# Shaping a minibinder against the Riesia ribonuclease P protein

The starting design was a 94-residue minibinder with three helices and a short strand, set against the protein component of ribonuclease P from Riesia. All structures and binding effects described here were predicted by computer, and none was measured.

Target sequence: MKFSKKFRLSKKKFFDRAFKNPKKVSYNGIVIFAKENFLQYPRIGLIISKKNIKHSSERNRIKRLIRECFRLNLFFLKKMDFIVLVKRNLKNLENRRINKTLNKLWTQYYHSPQKL

Starting binder: DEEFSEELKRELRRLMRRFIREIIKKFEEFGLVVDLEGIAPFSFDDDGDVEAYLDFFNLMRMIVEELDDEEFKREALELIRRFEERFRELLRRR

Predicted complex (target, then binder):
């Protein structure tokens, strides 16, 4: 049963995990924060500045690009919760350039191959 | 391995729902559009884990520190501190 199973928390695991710091990576005005999760698959949240991207249609375009780029990287990503913060105006950038920025950031959260 | 009571789990979920509403409201007052539905386990229906709640406080703190407004940072960090302190207090009573 998923509810009861997911709420089983040992005191030792709780105290050890309570002091972990989340991670962040930053490039060209986009920051991707990450924390470990217990779900065995990655998830994504978005935070976008209205000050930098004033029109809702542009914010929606950028949200779609971020989610699609995330989806295309899913297989390679560590199993973490990610939050993407957009701190700069992306209004006049081509989709290709935004995707290039996002891919550079996502590669920093890829699974590493097992080393010998 | 010690299980938390169902009463405690309900209290923790209620606290986290309130925190999520308040922190999103604070971000929106600052002029951010926040879409966290993709990590909706914080809606607390199916996937909540107490450790995930504590990690969420740290994540929000890190995001707040990334923003360049000292008054907003002070207010948001105090909100996070208040809720995390109450959360940890509940855990200690059990």
């Amino acid at each position: 049963m998923k509810f009861s199973k997911k709420f089983r928390l040992s005191k030792k695991k709780f105290f050890d995990r309570a002091f972990k710091n989340p991670k962040k990576v930053s490039y060209n005005g986009i920051v991707i924060f990450a924390k470990e999760n217990f779900l065995q698959y990655p998830r994504i949240g978005l935070i976008i500045s209205k000050k930098n991207i004033k029109h809702s249609s542009e914010r929606n375009r950028i949200k779609r690009l971020i989610r699609e780029c995330f989806r295309l990287n899913l297989f390679f990503l560590k199993k973490m919760d990610f939050i993407v913060l957009v701190k700069r105006n992306l209004k006049n950038l081509e989709n290709r350039r935004i995707n290039k920025t996002l891919n550079k950031l996502w590669t920093q959260y890829y699974h590493s191959p097992q080393k010998l | 391995d010690e299980e938390f009571s169902e009463e405690l789990k309900r209290e923790l979920r209620r606290l986290m729902r309130r925190f999520i509403r308040e922190i999103i409201k604070k971000f929106e007052e600052f002029g951010l559009v926040v879409d966290l539905e993709g990590i909706a386990p914080f809606s607390f229906d199916d996937d909540g884990d107490v450790e995930a709640y504590l990690d969420f406080f740290n994540l929000m703190r890190m995001i707040v520190e990334e923003l360049d407004d000292e008054e907003f940072k002070r207010e948001a960090l105090e909100l996070i501190r208040r809720f995390e302190e109450r959360f940890r207090e509940l855990l200690r009573r059990r």

The binder's strand, Leu32 to Asp35, paired with the target strand running through Leu46 and Ile48. Its second helix lay across the target's sheet, with Leu59, Met62 and Ile63 gathered around target Phe33, while acidic side chains met lysines and arginines at the margins.

Each step made one or more substitutions in the reference, meaning the best design so far. Substitutions always refer to the binder.

## The second helix and the paired strand

Step 1 was N58E, and predicted binding was unchanged relative to the reference. In the second helix, Asn58 had hydrogen-bonded to the backbone of target Lys20 and rested on Pro22. Glutamate kept only the proline contact, so the hydrogen bond appeared dispensable. The starting design remained the reference.

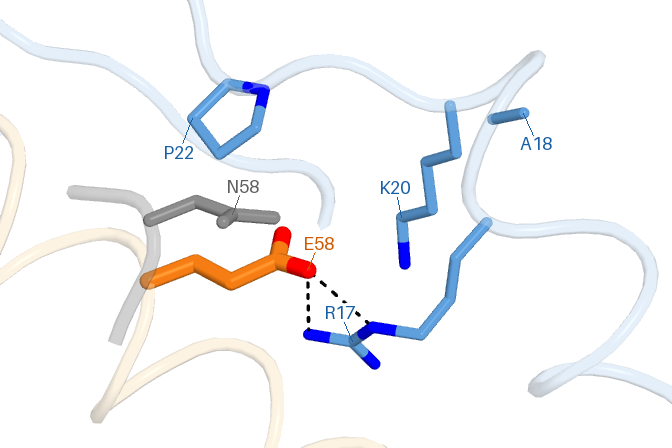
N58E near target Lys20 and Pro22, with the old side chain gray, the new one orange and target residues blue. In every panel, a dashed line is a polar contact in that particular model; the text follows the consensus of the predictions, so the two can differ.

Step 2, V34F/G38L/R88M, was likely a major setback. On the strand, Phe34 met target Ile47 as valine had. In the following loop, Leu38 pressed against target Leu46 and Arg67, whereas glycine had only grazed Arg43 and Ile44. Position 88 lost a faint touch on target Phe19. The binder moved, and contacts made by its Glu3, Phe27 and Val33 disappeared, suggesting too much bulk around the strand.

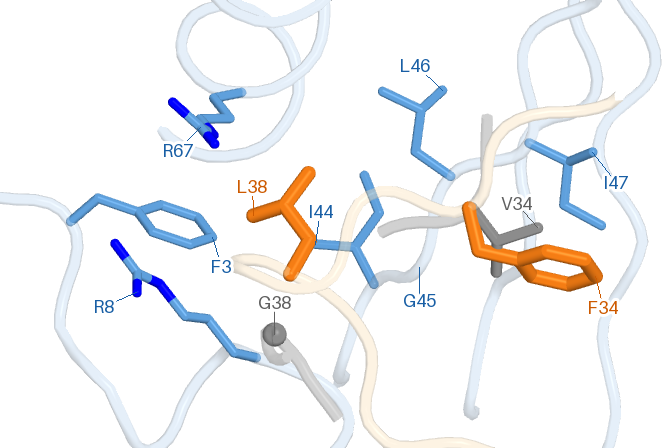
G38L and V34F with target Leu46, Ile47 and Arg67.

Step 3 was I63K, which according to the prediction bound far worse than the reference. Ile63, in the second helix, had nestled among target Phe33, Ile47 and Ile83. With lysine, no reliable placement of the binder emerged, probably because burying a charge in so greasy a patch is costly.

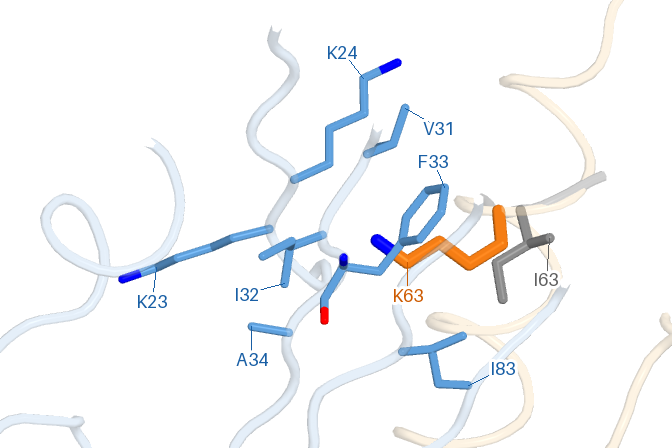
I63K overlaid on the earlier design's pose, with target Val31, Phe33 and Ile83.

## The loops and their neighbors

In step 4, with F4M/G38N/R88E, modelled engagement of the target held steady. Near the N-terminus, Met4 gave up phenylalanine's contact with target Leu9, and binder Glu3 lost its salt bridge to target Arg8. Asn38 skimmed the surface as glycine had, and Glu88 found no partner. The lost contacts seemed to matter little, and the substitutions were not kept.

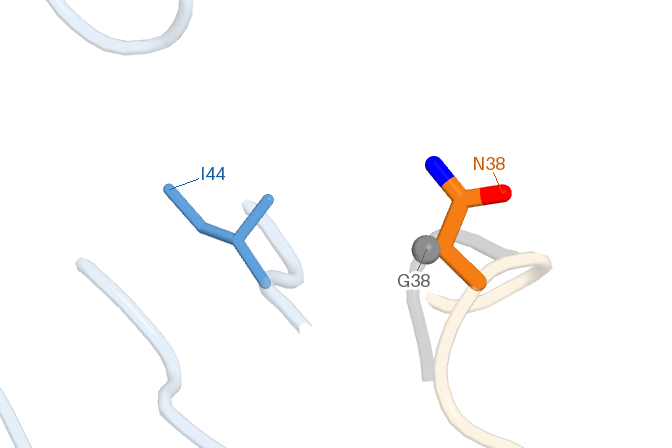
G38N beside target Ile44.

Step 5, A40M, was predicted to be favorable for binding. Ala40, in the loop after the strand, had made no lasting contact, and methionine just reached target Arg43. So light a touch hardly explains the gain, though the longer side chain may have helped settle the loop. This variant became the reference.

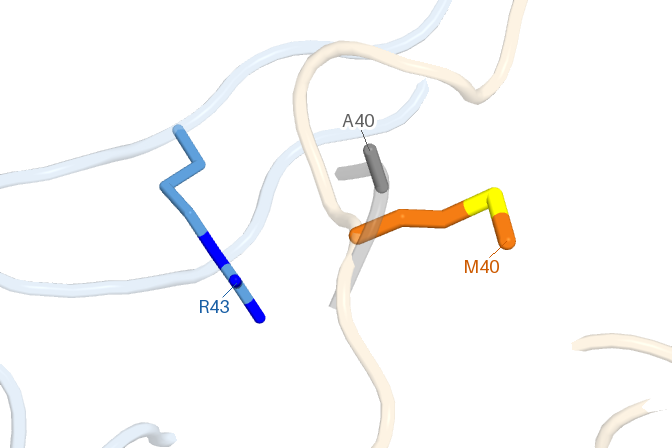
A40M beside target Arg43.

For step 6, D35L/D49N/R93M, binding probably deteriorated. Leu35 preserved the strand's backbone hydrogen bond to target Leu46 and leaned on Leu46 and Lys63, but could not replace aspartate's salt bridge to Arg67. Asn49 let go of target Phe38, and Met93 lost a marginal contact with target Lys11. Removing an acid from this basic surface is a plausible cause, although it was not tested alone.

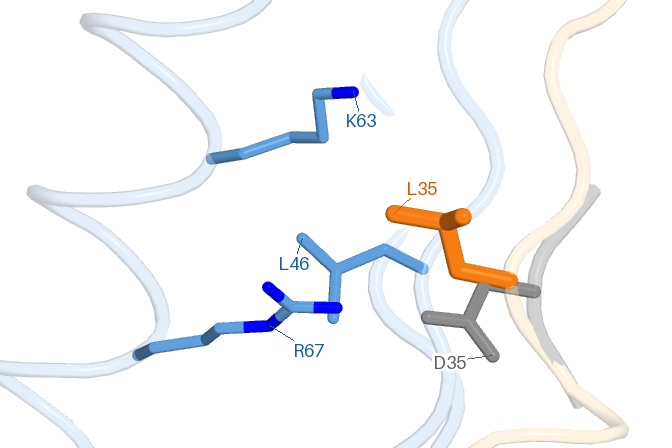
D35L with target Leu46, Lys63 and Arg67.

Step 7 was I39Y/I63V/R92N, and predicted binding fell relative to the reference. Loop residue Ile39 had sat among target Arg43, Ile44, Asp81 and Ile83, with a backbone hydrogen bond to Arg43. Tyrosine abandoned Arg43, reached Gly45 and hydrogen-bonded to the backbone of Phe82. Val63 fell short of target Ile47, and Asn92 no longer brushed target Phe15. The tyrosine's new contacts evidently did not offset the combined changes.

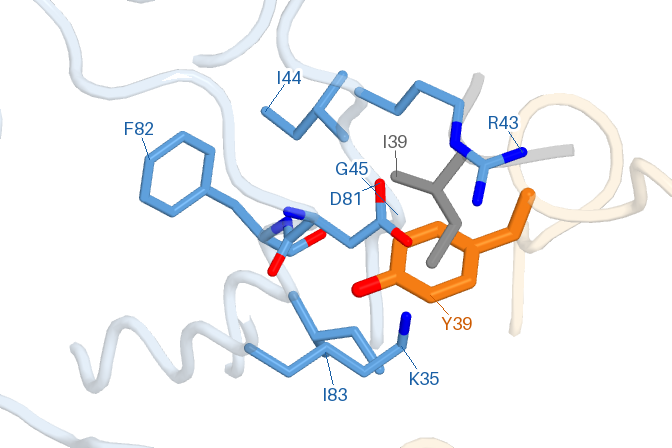
I39Y among target Arg43, Ile44, Gly45, Asp81, Phe82 and Ile83.

## Along the helices

Step 8, E66M, was likely a setback. Glu66, late in the second helix, had formed salt bridges with target Lys24 and Lys87 and a backbone hydrogen bond to Lys87. Methionine still lay against Lys24 and Phe33 but lost those polar links, and binder Leu54 parted from target Phe14. Since this substitution came alone, it argues that the neighboring lysines favor a negative charge here.

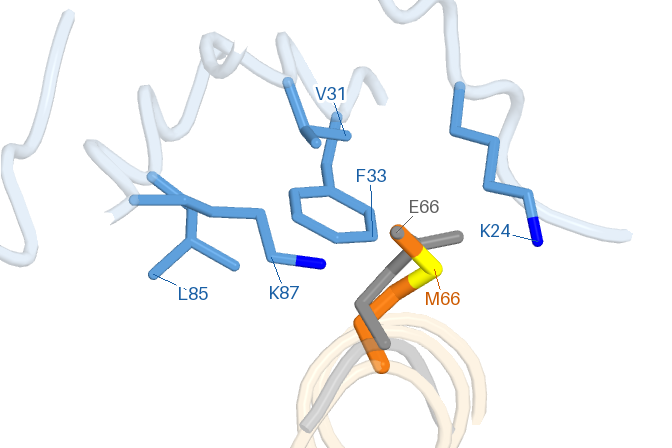
E66M with target Lys24, Phe33 and Lys87.

Step 9 was V50L/L54V/L91W, and according to the prediction it bound no differently from the reference. Leu50 kept target Phe14 but lost Leu9, while Val54 traded Phe14 and Phe19 for Ala18, Phe38 and a backbone hydrogen bond to Lys35. In the third helix, Trp91 spread beyond Phe14 onto target Lys11, Lys12 and Phe15. This region seemed to accept different hydrophobic arrangements, and the reference stood.

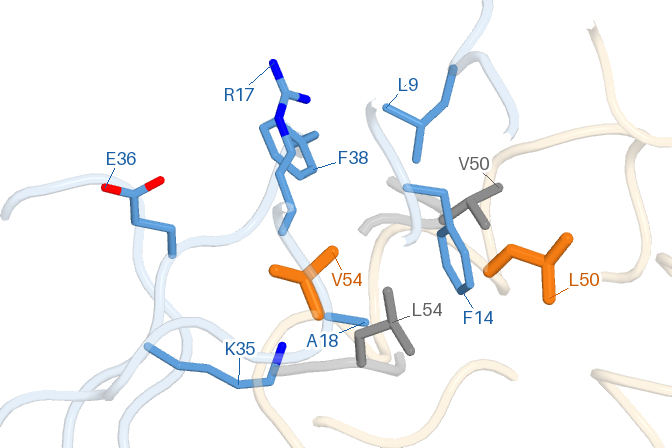
L54V and V50L with target Leu9, Phe14, Arg17, Ala18 and Phe38.

In step 10, with L54I/F56E/L59G, modelled engagement waned sharply. Leu59 had filled the space among target Pro22, Phe33, Lys35 and Ile83, whereas glycine scarcely reached Pro22. Ile54 touched only target Ala18. Glu56 gained a salt bridge to target Lys35, but binder Asp55 lost its own to Arg17. Glycine is the natural suspect, as it leaves a cavity and destabilizes helices, though the companion substitutions may have contributed.

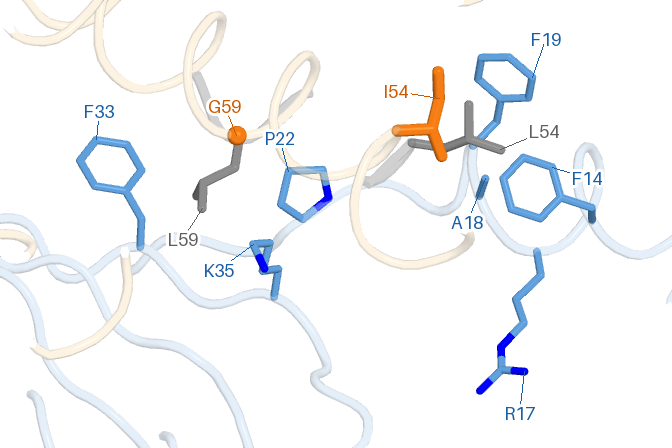
L59G and L54I with target Phe14, Ala18, Pro22, Phe33 and Lys35.

Step 11, D1Y/F27Y/F56H, was predicted to be unfavorable for binding. Tyr1 dropped aspartate's contact with target Ser10, while His56 settled against target Lys35. In the first helix, Phe27 had rested on target Ile47, which tyrosine only grazed. A hydroxyl may fit poorly in that nonpolar spot, but the cause was not isolated.

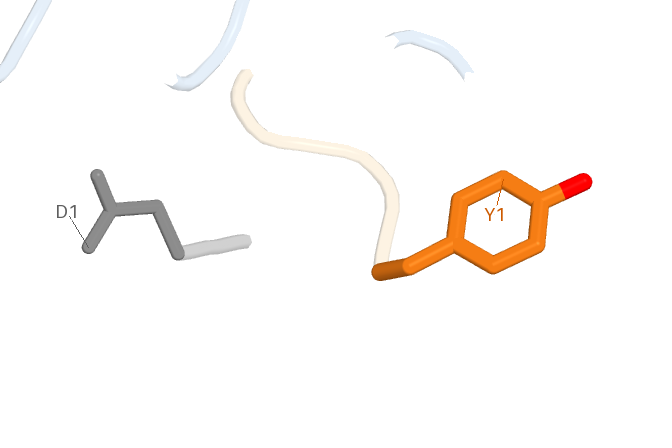
D1Y with the old binder overlaid on the new pose, and no target residue near enough to draw.

For step 12, I63V, binding probably stayed the same. The smaller side chain held on to target Phe33 but no longer reached Ile47 or Ile83. Together with I63K, this suggested that hydrophobic character mattered more than exact size, and it shifted suspicion for step 7 toward I39Y or R92N. The reference kept isoleucine.

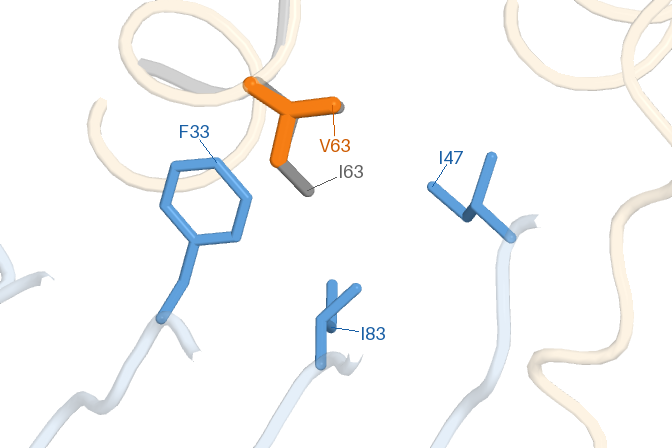
I63V facing target Phe33, Ile47 and Ile83.

## The strand and the charged margins

Step 13 was V33D/D47N/E51R, and predicted binding improved relative to the reference. Asp33 retained valine's backbone hydrogen bond to target Ile48 and its contacts with Lys50 and Arg59, and added salt bridges to Arg59 and Lys63. Position 47 stayed off the interface. Arg51 lay against target Phe38 and Arg17, uncomfortably near the latter's positive charge, and binder Asp55 lost its salt bridge to Arg17.

Placing an acid in a basic cluster is the most appealing explanation, but Asp33 was never tested alone. All three substitutions joined A40M in the new reference.

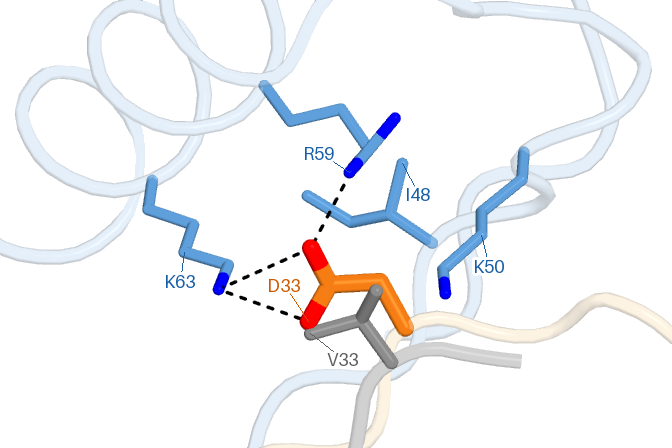
V33D with target Ile48, Lys50, Arg59 and Lys63.

Step 14, E2D/D49E/M60E, was likely a setback. Asp2 gained a backbone hydrogen bond to target Lys11, and Glu49 drifted from target Phe38 toward Arg8 and Leu9. Glu60 lost methionine's slight contact with target Ile83. The binder repositioned, making new contacts elsewhere while its Leu36 left target Ile47 and its Ile39 lost Ile83 and the hydrogen bond to Arg43. A charge beside the hydrophobic center may have disturbed the fit.

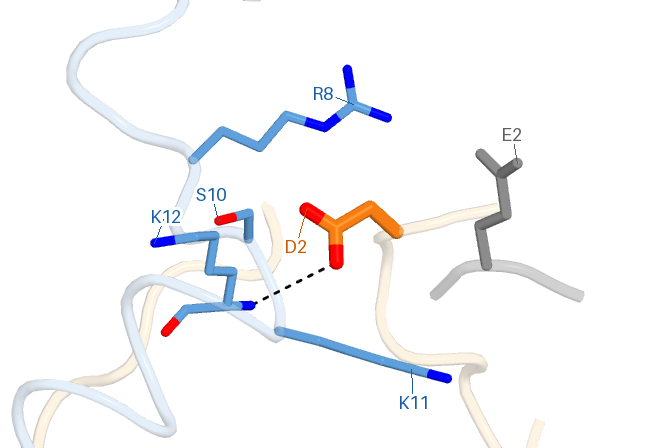
E2D near target Arg8, Ser10 and Lys11.

Step 15 was L32F, which according to the prediction bound about as well as the reference. At the start of the strand, phenylalanine covered target Ile47 and Ser49 just as leucine had. The ring fitted but found no new partner, and Leu32 stayed.

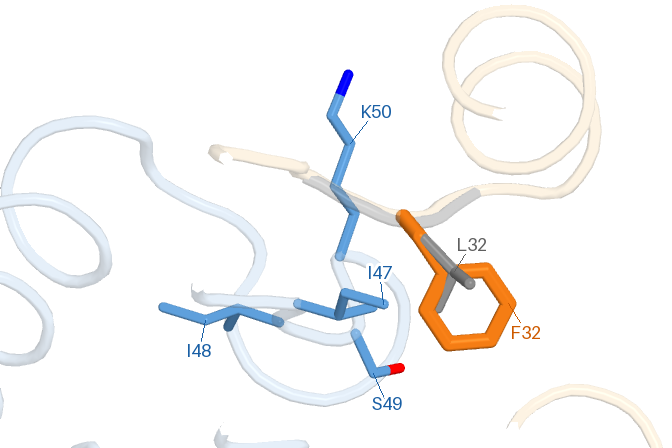
L32F beside target Ile47 and Ser49.

In step 16, with D55A, modelled engagement persisted unchanged. Already without its salt bridge, this second-helix aspartate only skirted target Phe19, Lys20, Pro22 and Lys35. Alanine sat against Lys35 and served about equally, so an acid merely near lysines seemed to add little. The substitution was not adopted.

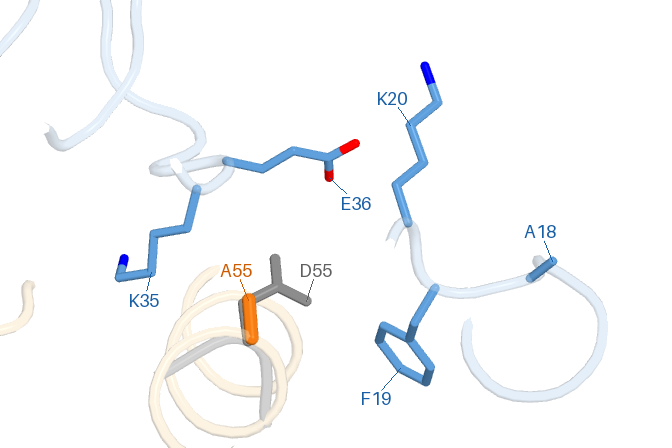
D55A near target Phe19, Lys20 and Lys35.

Step 17, D35E/I63V/R88V, was predicted to be neutral for binding. Glu35 kept the backbone hydrogen bond to target Leu46 and the salt bridge to Arg67, and also paired with Lys63. Val63 again missed target Ile47, Val88 glanced off target Phe14, and the binder shifted. Set beside step 6, this fitted a preference for an acid of either length at position 35. The reference was retained.

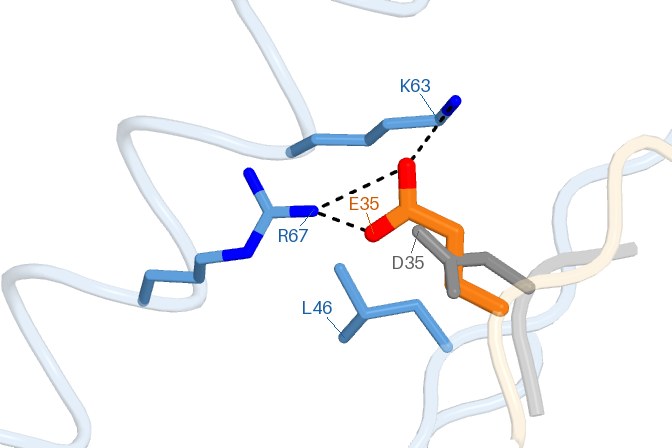
D35E with target Leu46, Lys63 and Arg67.

## The N-terminus and the start of the second helix

For step 18, D1P, binding probably remained as it was. Neither the reference's aspartate nor the proline made a stable target contact, as might be expected of a loose chain end. Asp1 stayed.

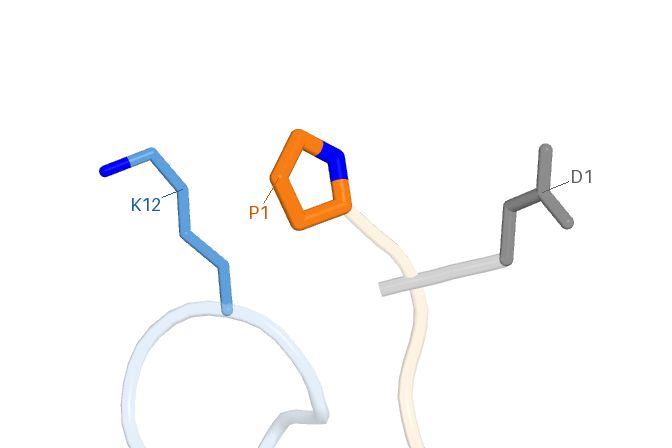
D1P near target Lys12, with the old binder overlaid on the new pose.

Step 19 was R51A, and predicted binding was level with the reference, which stayed in place. Alanine gave up target Arg17 and Phe38 for Phe14. The like-charge pairing vanished and binder Asp55 regained its salt bridge to Arg17, while binder Glu66 lost its backbone hydrogen bond to target Lys87. Arginine itself was therefore unlikely to have driven the gain in step 13.

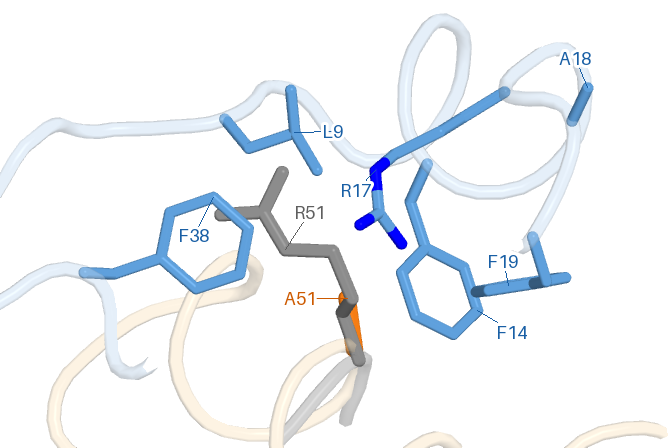
R51A with target Phe14, Arg17 and Phe38.

## What the target asks of a binder

The best design was the reference from step 13, carrying V33D/A40M/D47N/E51R. It was predicted to bind better than the starting design, with a confidently modelled interface.

Final binder: DEEFSEELKRELRRLMRRFIREIIKKFEEFGLDVDLEGIMPFSFDDNGDVRAYLDFFNLMRMIVEELDDEEFKREALELIRRFEERFRELLRRR

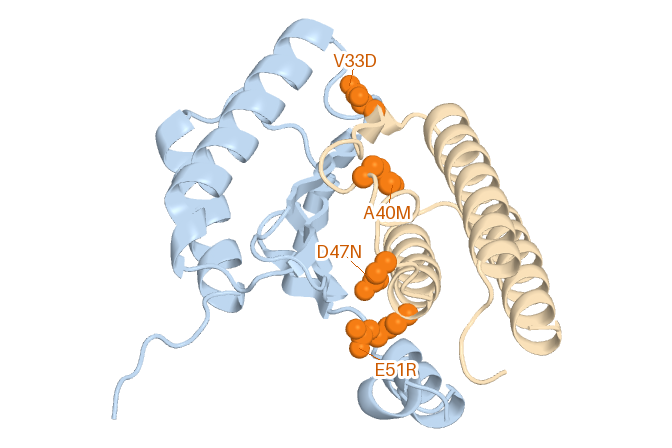
The final complex, with the target pale blue, the binder pale orange and side chains that differ from the start as orange spheres.

The predictions favor a hydrophobic center over target Phe33, Ile47 and Ile83, supplied by binder Leu59, Met62 and Ile63 and flanked by Phe27, Leu36 and Ile39. Valine was tolerated at position 63, whereas lysine was heavily penalized. Variants with glycine at 59, glutamate at 60, or tyrosine at 27 or 39 also fared worse, though each carried other substitutions.

They also favor a strand paired with target Leu46 and Ile48, with acids where salt bridges can form: Asp33 toward target Arg59 and Lys63, and aspartate or glutamate at 35 toward Arg67. On the second helix, Glu66 facing target Lys24 and Lys87 was the acid with the clearest support. Methionine was preferred to alanine at position 40, for reasons the contacts left unclear.

Binder positions 1, 32, 51, 55 and 58 accepted the single substitutions tried, to no predicted advantage. The things to avoid, by these predictions, are burying charge in the center, hollowing it out, adding bulk at positions 34 and 38 together, and replacing the acids at 35 and 66 with hydrophobic side chains.